# Reading a nanobody's interface with PqqD

Our starting design is a nanobody that sits with all three binding loops, CDR1 to CDR3, against coenzyme PQQ synthesis protein D (PqqD) from Eubacteriales. All structures and binding changes here come from a computational model that predicts and assesses interfaces, not from measurement.

Target: MDMKESVKLKKQLNVTDLSGEKVMIDFESGKYFMIKGAGNDIWDLIQEEITVEDIINRLLGEYDVSREECTASVQEFLGKLKELDFI

Starting design: EVQLVESGGGVVQPGGSLRLSCAASGFTLSRRVMYWYRQAAGIERELIARIKSFGRAKYVDSVKGRFTISRDNSENTMYLQMNSLRAEDTGLYYCAKPKGFFSLDDSDAIWGQGTLVTVSS

A model of the two together, with the target as the first chain:
Amino acid sequence: MDMKESVKLKKQLNVTDLSGEKVMIDFESGKYFMIKGAGNDIWDLIQEEITVEDIINRLLGEYDVSREECTASVQEFLGKLKELDFI
Amino acid sequence: EVQLVESGGGVVQPGGSLRLSCAASGFTLSRRVMYWYRQAAGIERELIARIKSFGRAKYVDSVKGRFTISRDNSENTMYLQMNSLRAEDTGLYYCAKPKGFFSLDDSDAIWGQGTLVTVSS
Repeated sequence: MDMKESVKLKKQLNVTDLSGEKVMIDFESGKYFMIKGAGNDIWDLIQEEITVEDIINRLLGEYDVSREECTASVQEFLGKLKELDFI
Repeated sequence: EVQLVESGGGVVQPGGSLRLSCAASGFTLSRRVMYWYRQAAGIERELIARIKSFGRAKYVDSVKGRFTISRDNSENTMYLQMNSLRAEDTGLYYCAKPKGFFSLDDSDAIWGQGTLVTVSS
């Protein structure tokens, strides 16, 4: 995805927060998801419209990772959400 | 090879304390979200605490105020300080990490072998 592209969660899910780890069910598919690691931070950020670049900058403030690794991981995570039609 | 090895379990009386260790090899522990889980007999593993790269920690309500997660980056080791222990804290304690920076799948974690904590009088 383009660094200046904005994303926002567009699908309503039944979400339970277990000490910062999201557990959710997609009502349409009946599928169960458990988000681990930095994916939980990305999930929180996309509740409102935000650019890919801003997501990366926010994560670099919370994680000891290179910008290159962070960028690749964010784009992978958002790519999976796009495949699931969540964004 | 990525490995997690828990230690420090033992038998303590109610109200006692233990400190568990999770020694990590094959990766830099501080660059990942690290977790503590526990499993009592006949029950599924439960998350009890996690710590992020810069030290921010969260706990489930049942251990909040009694347990403290920490780490020593020079030893590549995470700790769980357990105070005011209760009989219901008895179980096998595991450290864990996601395989990558994140996971969407509940099966996608690397686990240690566990260390047994027994709280009895």

Numbering is sequential along each chain, not an antibody scheme. Residues are the nanobody's unless marked as the target's.

Arg31, Arg32, Arg50 and Lys52 form salt bridges with acidic target residues. CDR3 makes backbone hydrogen bonds to target Met34, Lys36 and Ala38, while Phe102 and Leu104 rest against the target helix carrying Phe77.

## Trial 1: Ser53→Gly, Phe101→Tyr, Phe102→Ile, Ser103→Gly

What follows when two serines become glycines and two CDR3 phenylalanines are replaced?

Prediction: Computed binding goes down sharply, and the starting design stays. Phe101 lies against target Ala38, Tyr63 and Val65, where an added hydroxyl might be costly to bury. The variant cannot be placed reliably, so the cause is uncertain.

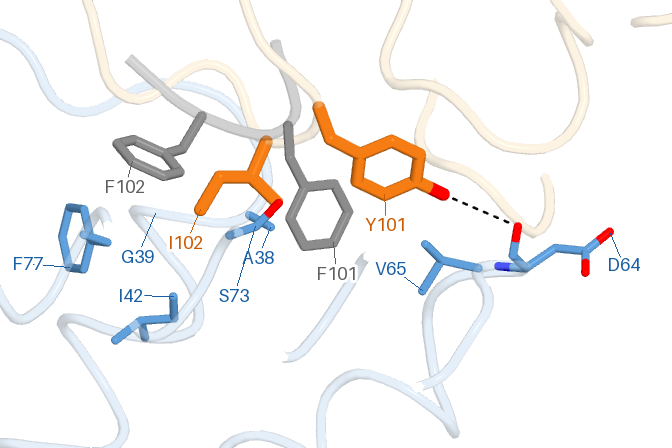
Phe102→Ile and Phe101→Tyr near target Ala38 and Phe77, with old side chains gray, new ones orange and target residues blue. These views use one predicted model apiece and draw its polar contacts as dashes; the text follows the consensus of the predictions, so the two can differ.

## Trial 2: Tyr59→Gln, Phe101→Leu, Ala109→Leu

How do a glutamine in CDR2 and two leucines in CDR3 fare?

Prediction: Predicted binding is stronger, and all three mutations carry forward. Leu101 preserves the phenylalanine's contacts, so a ring seems unnecessary there. Leu109 packs against target Lys36, which alanine hardly reaches, and Pro98 and Ser103 join it. This packing may outweigh the lost hydrogen bond from position 59 to target Ser19.

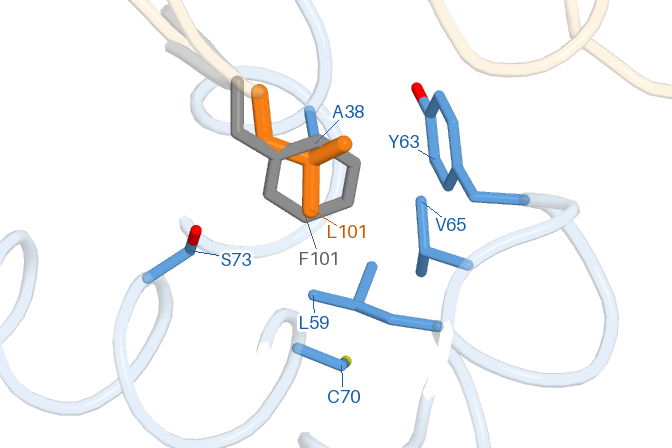
Phe101→Leu among target Ala38, Tyr63 and Val65.

## Trial 3: Arg32→Lys, Gly55→Asp

What happens if CDR1 swaps one base for another and CDR2 gains an acid?

Prediction: The variant underperforms in silico and is dropped. Position 32 trades its salt bridge with target Glu69 for a hydrogen bond to the backbone of target Asp64. Asp55 finds no lasting partner, and Ser53 loses its hold on target Asp64, which may add to the cost.

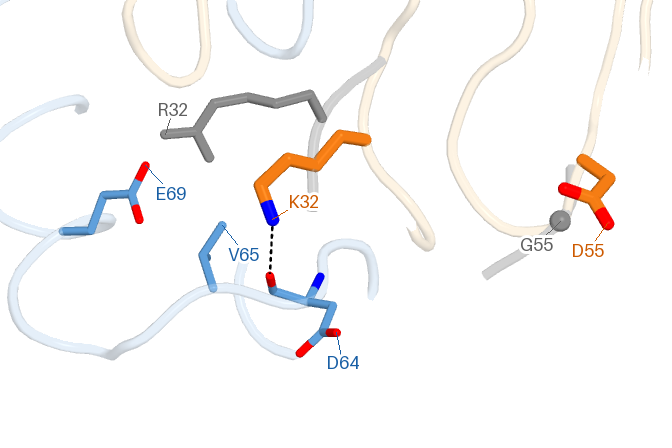
Arg32→Lys and Gly55→Asp with target Asp64 and Glu69.

## Trial 4: Ser53→Gly, Ala57→Thr, Phe102→Val

What comes of shrinking two side chains and enlarging a third?

Prediction: Predicted binding is reduced, so none is kept. Val102 reaches target Ala38 and Gly39 but gives up target Glu76 and Lys80. Gly53 lacks serine's hydrogen bond, neighboring Phe54 loses packing, and Thr57 makes no steady contact. A looser CDR2 may be responsible.

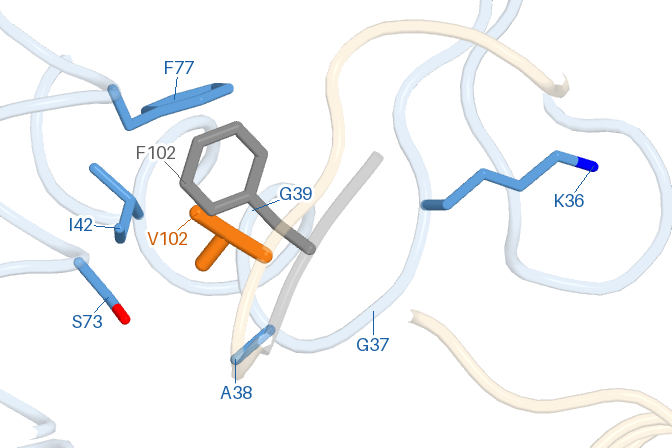
Phe102→Val beside target Ala38, Gly39 and Phe77.

## Trial 5: Arg56→Leu, Pro98→His, Asp105→Phe, Asp106→Trp

How does the design respond when three charged residues turn hydrophobic and a proline becomes histidine?

Prediction: Predicted binding is far weaker, and the mutations are discarded. Leucine cannot reproduce Arg56's salt bridge with target Glu62, and three new rings could crowd CDR3 near target Met34 and Lys36. Without a dependable pose, this remains conjecture.

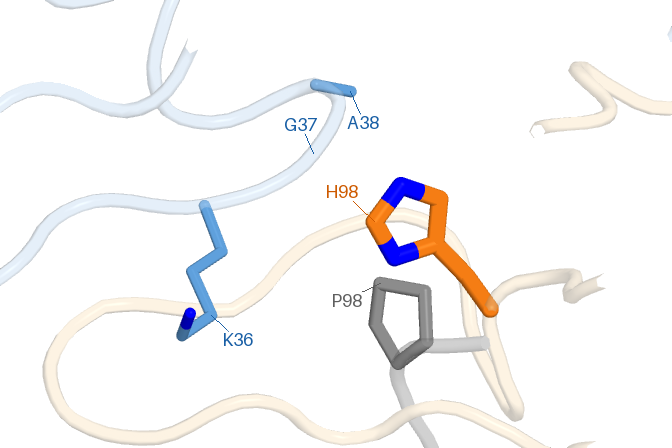
Pro98→His near target Lys36 and Gly37.

## Trial 6: Leu104→Trp, Asp105→Gly

What if the largest and smallest amino acids sit side by side in CDR3?

Prediction: Computed binding goes up, making this the best design so far. Trp104 retains leucine's packing on target Ile35, Phe77 and Lys80 and extends to target Leu81. Position 104 loses its backbone bond to target Met34, while Gly105 keeps its own. Broader hydrophobic coverage plausibly helps, perhaps with glycine making room.

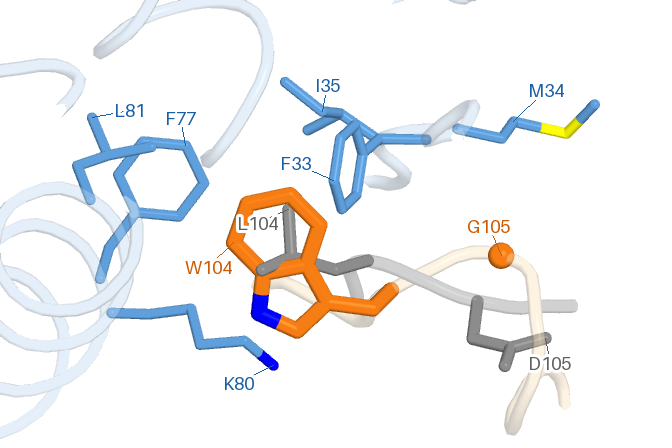
Leu104→Trp and Asp105→Gly with target Met34, Phe77 and Leu81.

## Trial 7: Trp104→Val, Leu109→Asp

Which way does a smaller hydrophobe plus a new acid move the result?

Prediction: Computed binding goes down, so Trp104 and Leu109 remain. Asp109 gains a salt bridge with target Lys36. Val104 touches target Phe33 and Phe77 but loses target Ile35, Lys80 and Leu81, and Arg31 loses its bridge to target Glu69. The new charge pair apparently cannot repay these losses.

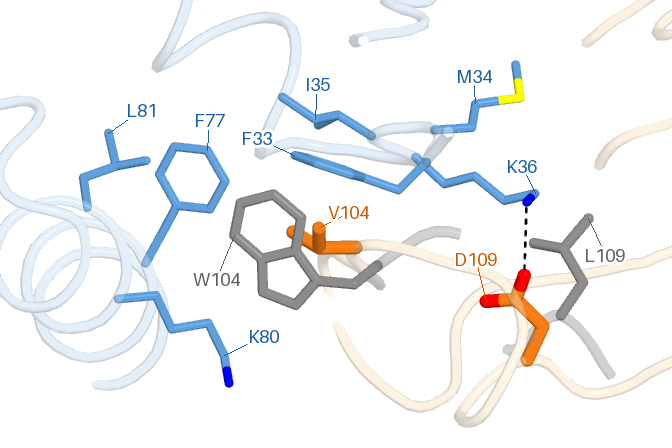
Trp104→Val and Leu109→Asp with target Ile35, Lys36 and Phe77.

## Trial 8: Pro98→Leu, Ser103→Asp, Gly105→Ala

What do three somewhat larger CDR3 residues do?

Prediction: Predicted binding is weaker, and they are set aside. The backbone bonds at 103 and 105 survive, Leu98 gains packing on target Lys36, and Ala105 meets target Phe33. These contacts do not explain the decline.

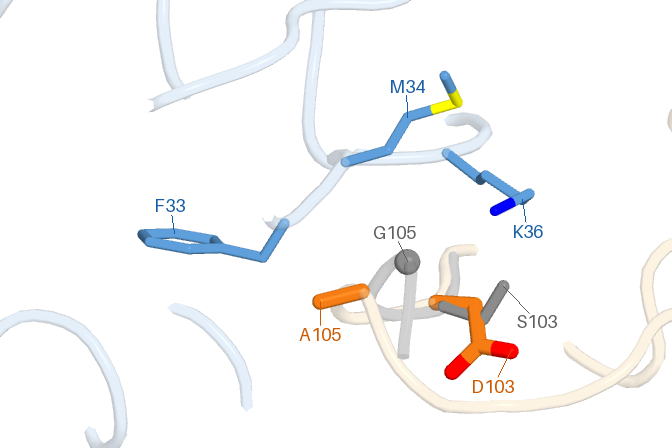
Ser103→Asp and Gly105→Ala along target Phe33, Met34 and Lys36.

## Trial 9: Lys58→Asn, Ser103→Gly

What follows from removing a CDR2 charge and a CDR3 side chain?

Prediction: The pair outperforms the best design so far in silico and is adopted. Asn58 rests against target Ser19, whereas lysine has no stable partner, and Arg50 gains contacts with target Gly20 and Glu21. Gly103 keeps the backbone bond to target Lys36. The benefit may lie in CDR2, but neither mutation is tested alone.

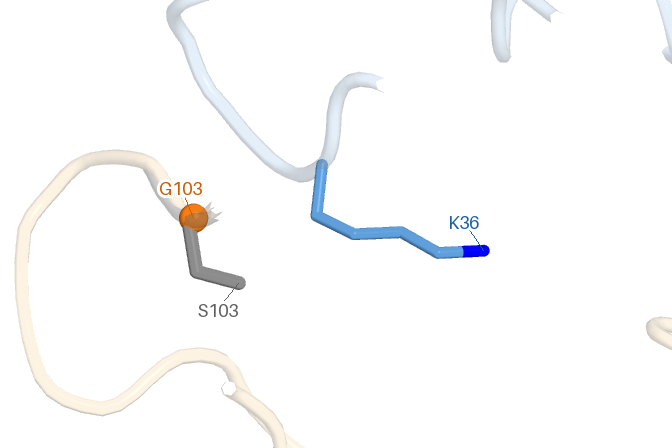
Ser103→Gly beside target Lys36.

## Trial 10: Lys52→Thr, Ser53→Ala, Phe102→Val, Trp104→Leu

How do smaller side chains fare across CDR2 and CDR3?

Prediction: Predicted binding is greatly reduced, and nothing carries forward. No reliable pose emerges. Threonine cannot replace Lys52's salt bridges to target Asp41 and Glu62, and leucine offers less surface than Trp104, so both loops may suffer at once.

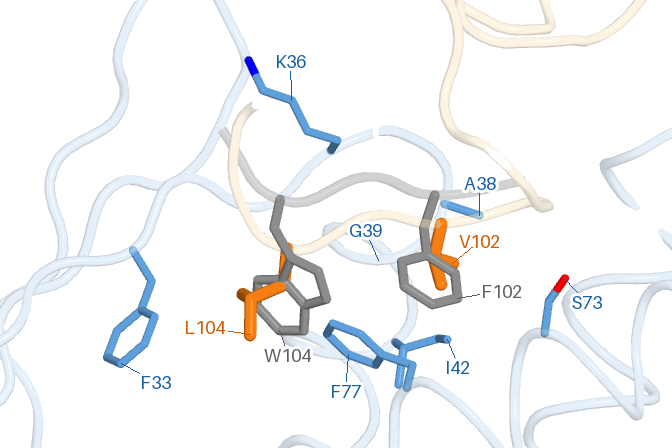
Phe102→Val and Trp104→Leu near target Phe33, Ala38 and Phe77.

## Trial 11: Arg32→Asn, Arg50→Asp, Lys52→Asn, Ser53→His

What happens when two bases become neutral, a third turns acidic and histidine replaces serine?

Prediction: Computed binding goes down steeply, and the variant is dropped. Its placement is uncertain, but the original bases pair with target Glu69, Glu21, Asp41 and Glu62. Losing that charge complementarity is a likely cause, and Asp50 could even repel target Glu21.

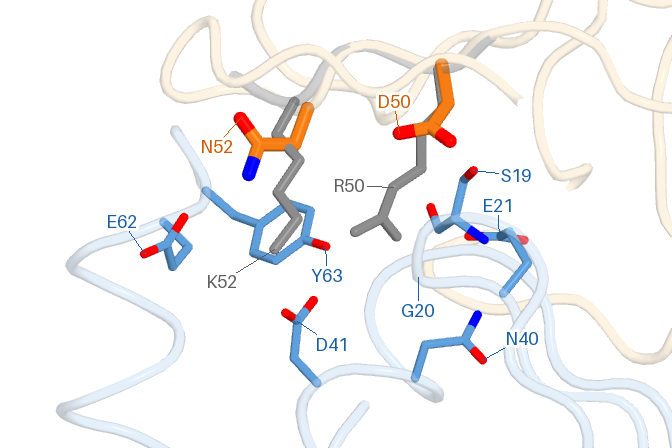
Arg50→Asp and Lys52→Asn, overlaid on the earlier design's pose, with target Glu21, Asp41 and Glu62.

## Trial 12: Tyr35→Leu, Arg50→Lys, Gln59→Ser, Asp106→Ala

What if position 50 stays positive while side chains shrink in every loop?

Prediction: The variant underperforms badly in silico and is rejected. Leu35 lacks tyrosine's hydrogen bonds to target Glu21 and Gly37, and Lys50 fails to keep arginine's bridge to that glutamate. Ser59 lets go of target Ser19, and Ala106 forfeits a salt bridge with target Lys36. Reach and hydrogen-bond geometry seem to matter alongside charge.

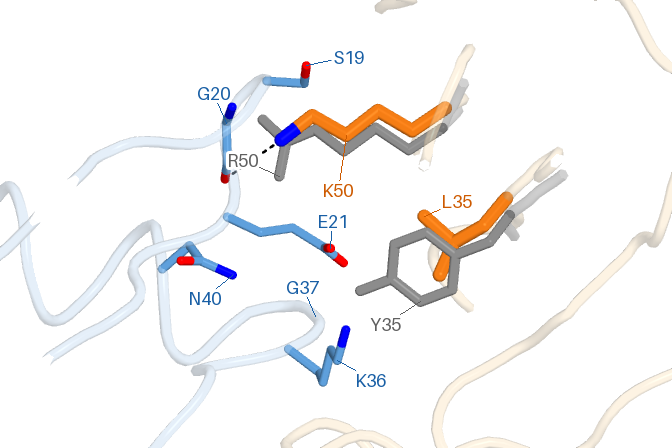
Arg50→Lys and Tyr35→Leu around target Gly20, Glu21 and Gly37.

## Trial 13: Ser53→Ala, Phe102→Ile

What is the effect of removing a hydroxyl and exchanging a ring for a branched chain?

Prediction: Predicted binding is much weaker, so neither mutation stays. Ala53 loses serine's contacts with target Tyr63 and Asp64, and Lys52 also leaves that tyrosine. Ile102 exchanges target Glu76 for target Ala38 and Gly39. The CDR2 losses may contribute, though the two effects cannot be separated.

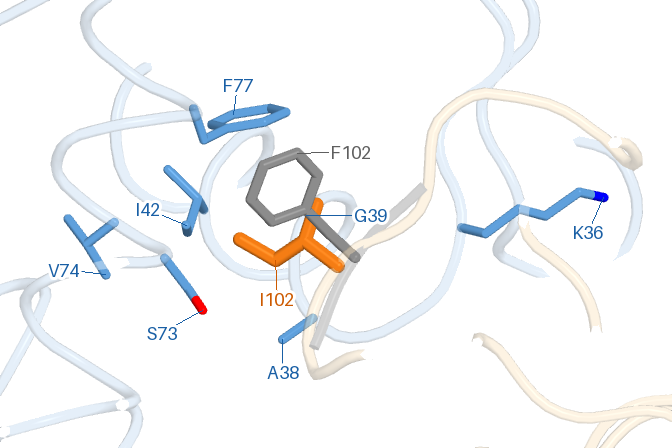
Phe102→Ile among target Ala38, Gly39, Ser73 and Phe77.

## Trial 14: Arg32→Lys, Ser53→Gly, Gly55→Asp, Phe102→Val

How do these four familiar mutations behave together?

Prediction: Predicted binding is improved, and all four join the best design so far. Lys32 bridges to target Asp64 instead of target Glu69, and Val102 settles against target Ala38 and Gly39. Gly53 and Phe54 lose contacts and Asp55 has no steady partner, but Arg31 gains hydrogen bonds to the target backbone at Gly61, Glu62 and Asp64.

Each mutation also appears in an unsuccessful set, in trial 3 or 4. Their value evidently depends on the surrounding sequence, perhaps because CDR1 here takes over what CDR2 releases.

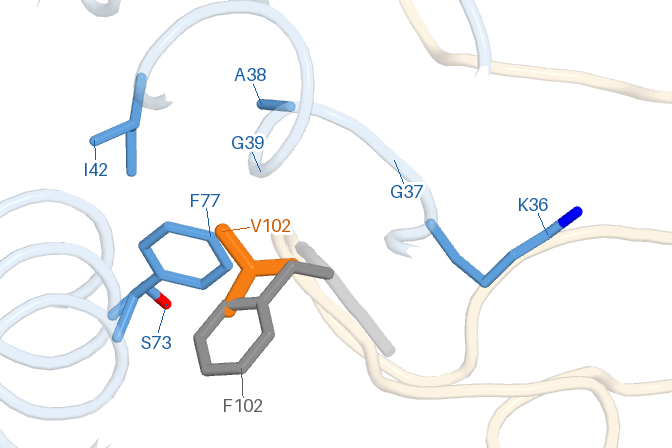
Phe102→Val with target Ala38, Gly39, Ser73 and Phe77.

## Trial 15: Phe54→Tyr, Pro98→Gly, Gly103→Ala

What results when CDR2 gains a hydroxyl and CDR3 gains one glycine but loses another?

Prediction: Computed binding goes far down, and the set is discarded. Tyr54 adds a hydrogen bond to target Gly61, and Ala103 keeps its backbone bond. Arg31 loses its backbone bond to target Asp64, and Val102 leaves target Ser73. These shifts hardly explain so large a drop; replacing rigid Pro98 may loosen the loop.

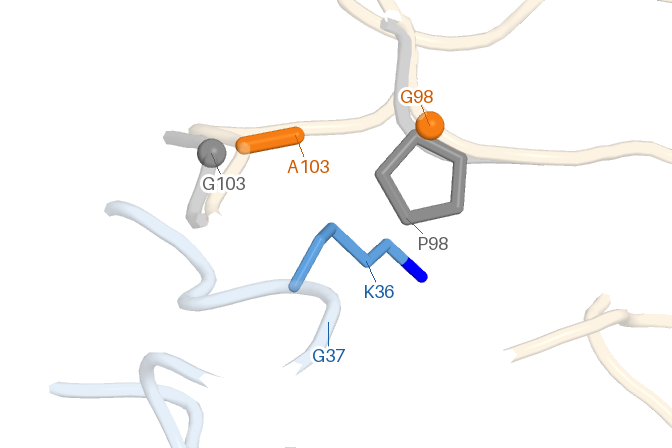
Gly103→Ala and Pro98→Gly beside target Lys36 and Gly37.

## Trial 16: Arg31→Asn, Gln59→His

How do an amide in CDR1 and an imidazole in CDR2 perform?

Prediction: They underperform by a wide margin in silico and are not retained. His59 preserves the backbone hydrogen bond to target Ser19. Asn31, however, only grazes the target loop where arginine bonds to Gly61, Glu62 and Asp64, making position 31 the likelier cause.

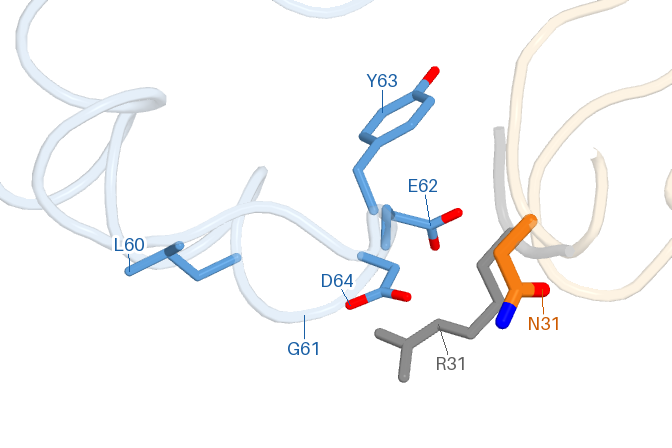
Arg31→Asn facing target Gly61, Glu62 and Asp64.

## Trial 17: Lys32→Arg, Gly53→Ser, Gln59→Tyr, Val102→Phe

What happens when four positions return to their starting residues?

Prediction: Predicted binding is sharply reduced, and the reversions are dropped. Arg32 regains target Glu69 and Phe102 regains target Glu76, but Tyr59 barely reaches target Ser19. Ser53 now bonds to target Glu62, which loses its bridge with Lys52, and Arg31 loses its backbone bond to target Asp64. The old residues seem to fit their altered surroundings poorly.

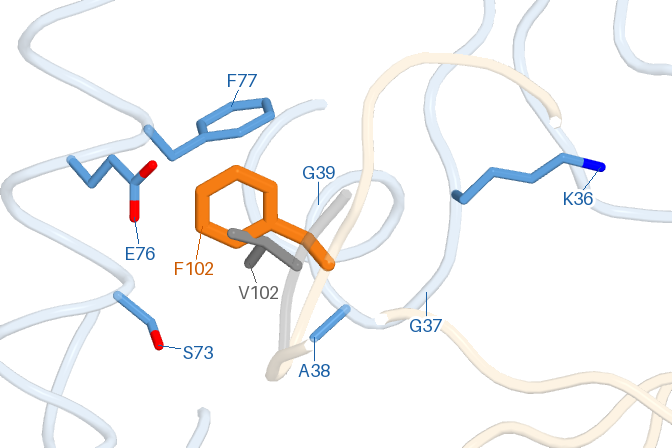
Val102→Phe near target Gly39, Glu76 and Phe77.

## What PqqD wants from a binder

The overall best is the design from trial 14. It combines the mutations of trials 2, 6, 9 and 14, with a confidently modelled interface and far stronger predicted binding than the start.

Final design: EVQLVESGGGVVQPGGSLRLSCAASGFTLSRKVMYWYRQAAGIERELIARIKGFDRANQVDSVKGRFTISRDNSENTMYLQMNSLRAEDTGLYYCAKPKGLVGWGDSDLIWGQGTLVTVSS

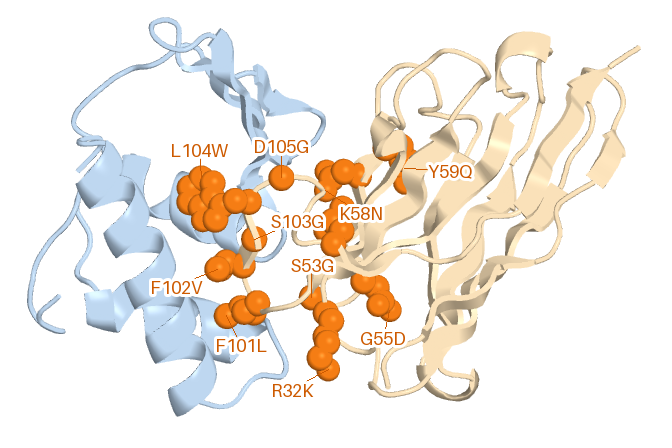
The final complex, with the target pale blue, the binder pale orange and side chains that differ from the start as orange spheres.

The predictions favor long, basic side chains facing the target's acidic surface: Arg31 and Lys32 near target Asp64, Lys52 and Arg56 at target Glu62, and Arg50, supported by Tyr35's hydrogen bond, at target Glu21.

In CDR3, they favor backbone pairing through Leu101, Gly103 and Gly105, with hydrophobic packing around it: leucines at 101 and 109, a large aromatic at 104 against target Phe77 and Leu81, and, in the right company, a compact valine at 102.

They argue against removing those basic residues, shrinking Tyr35 or Trp104, or replacing Pro98. Because every trial changes several residues, these preferences apply to combinations, and a mutation is best judged together with its neighbors.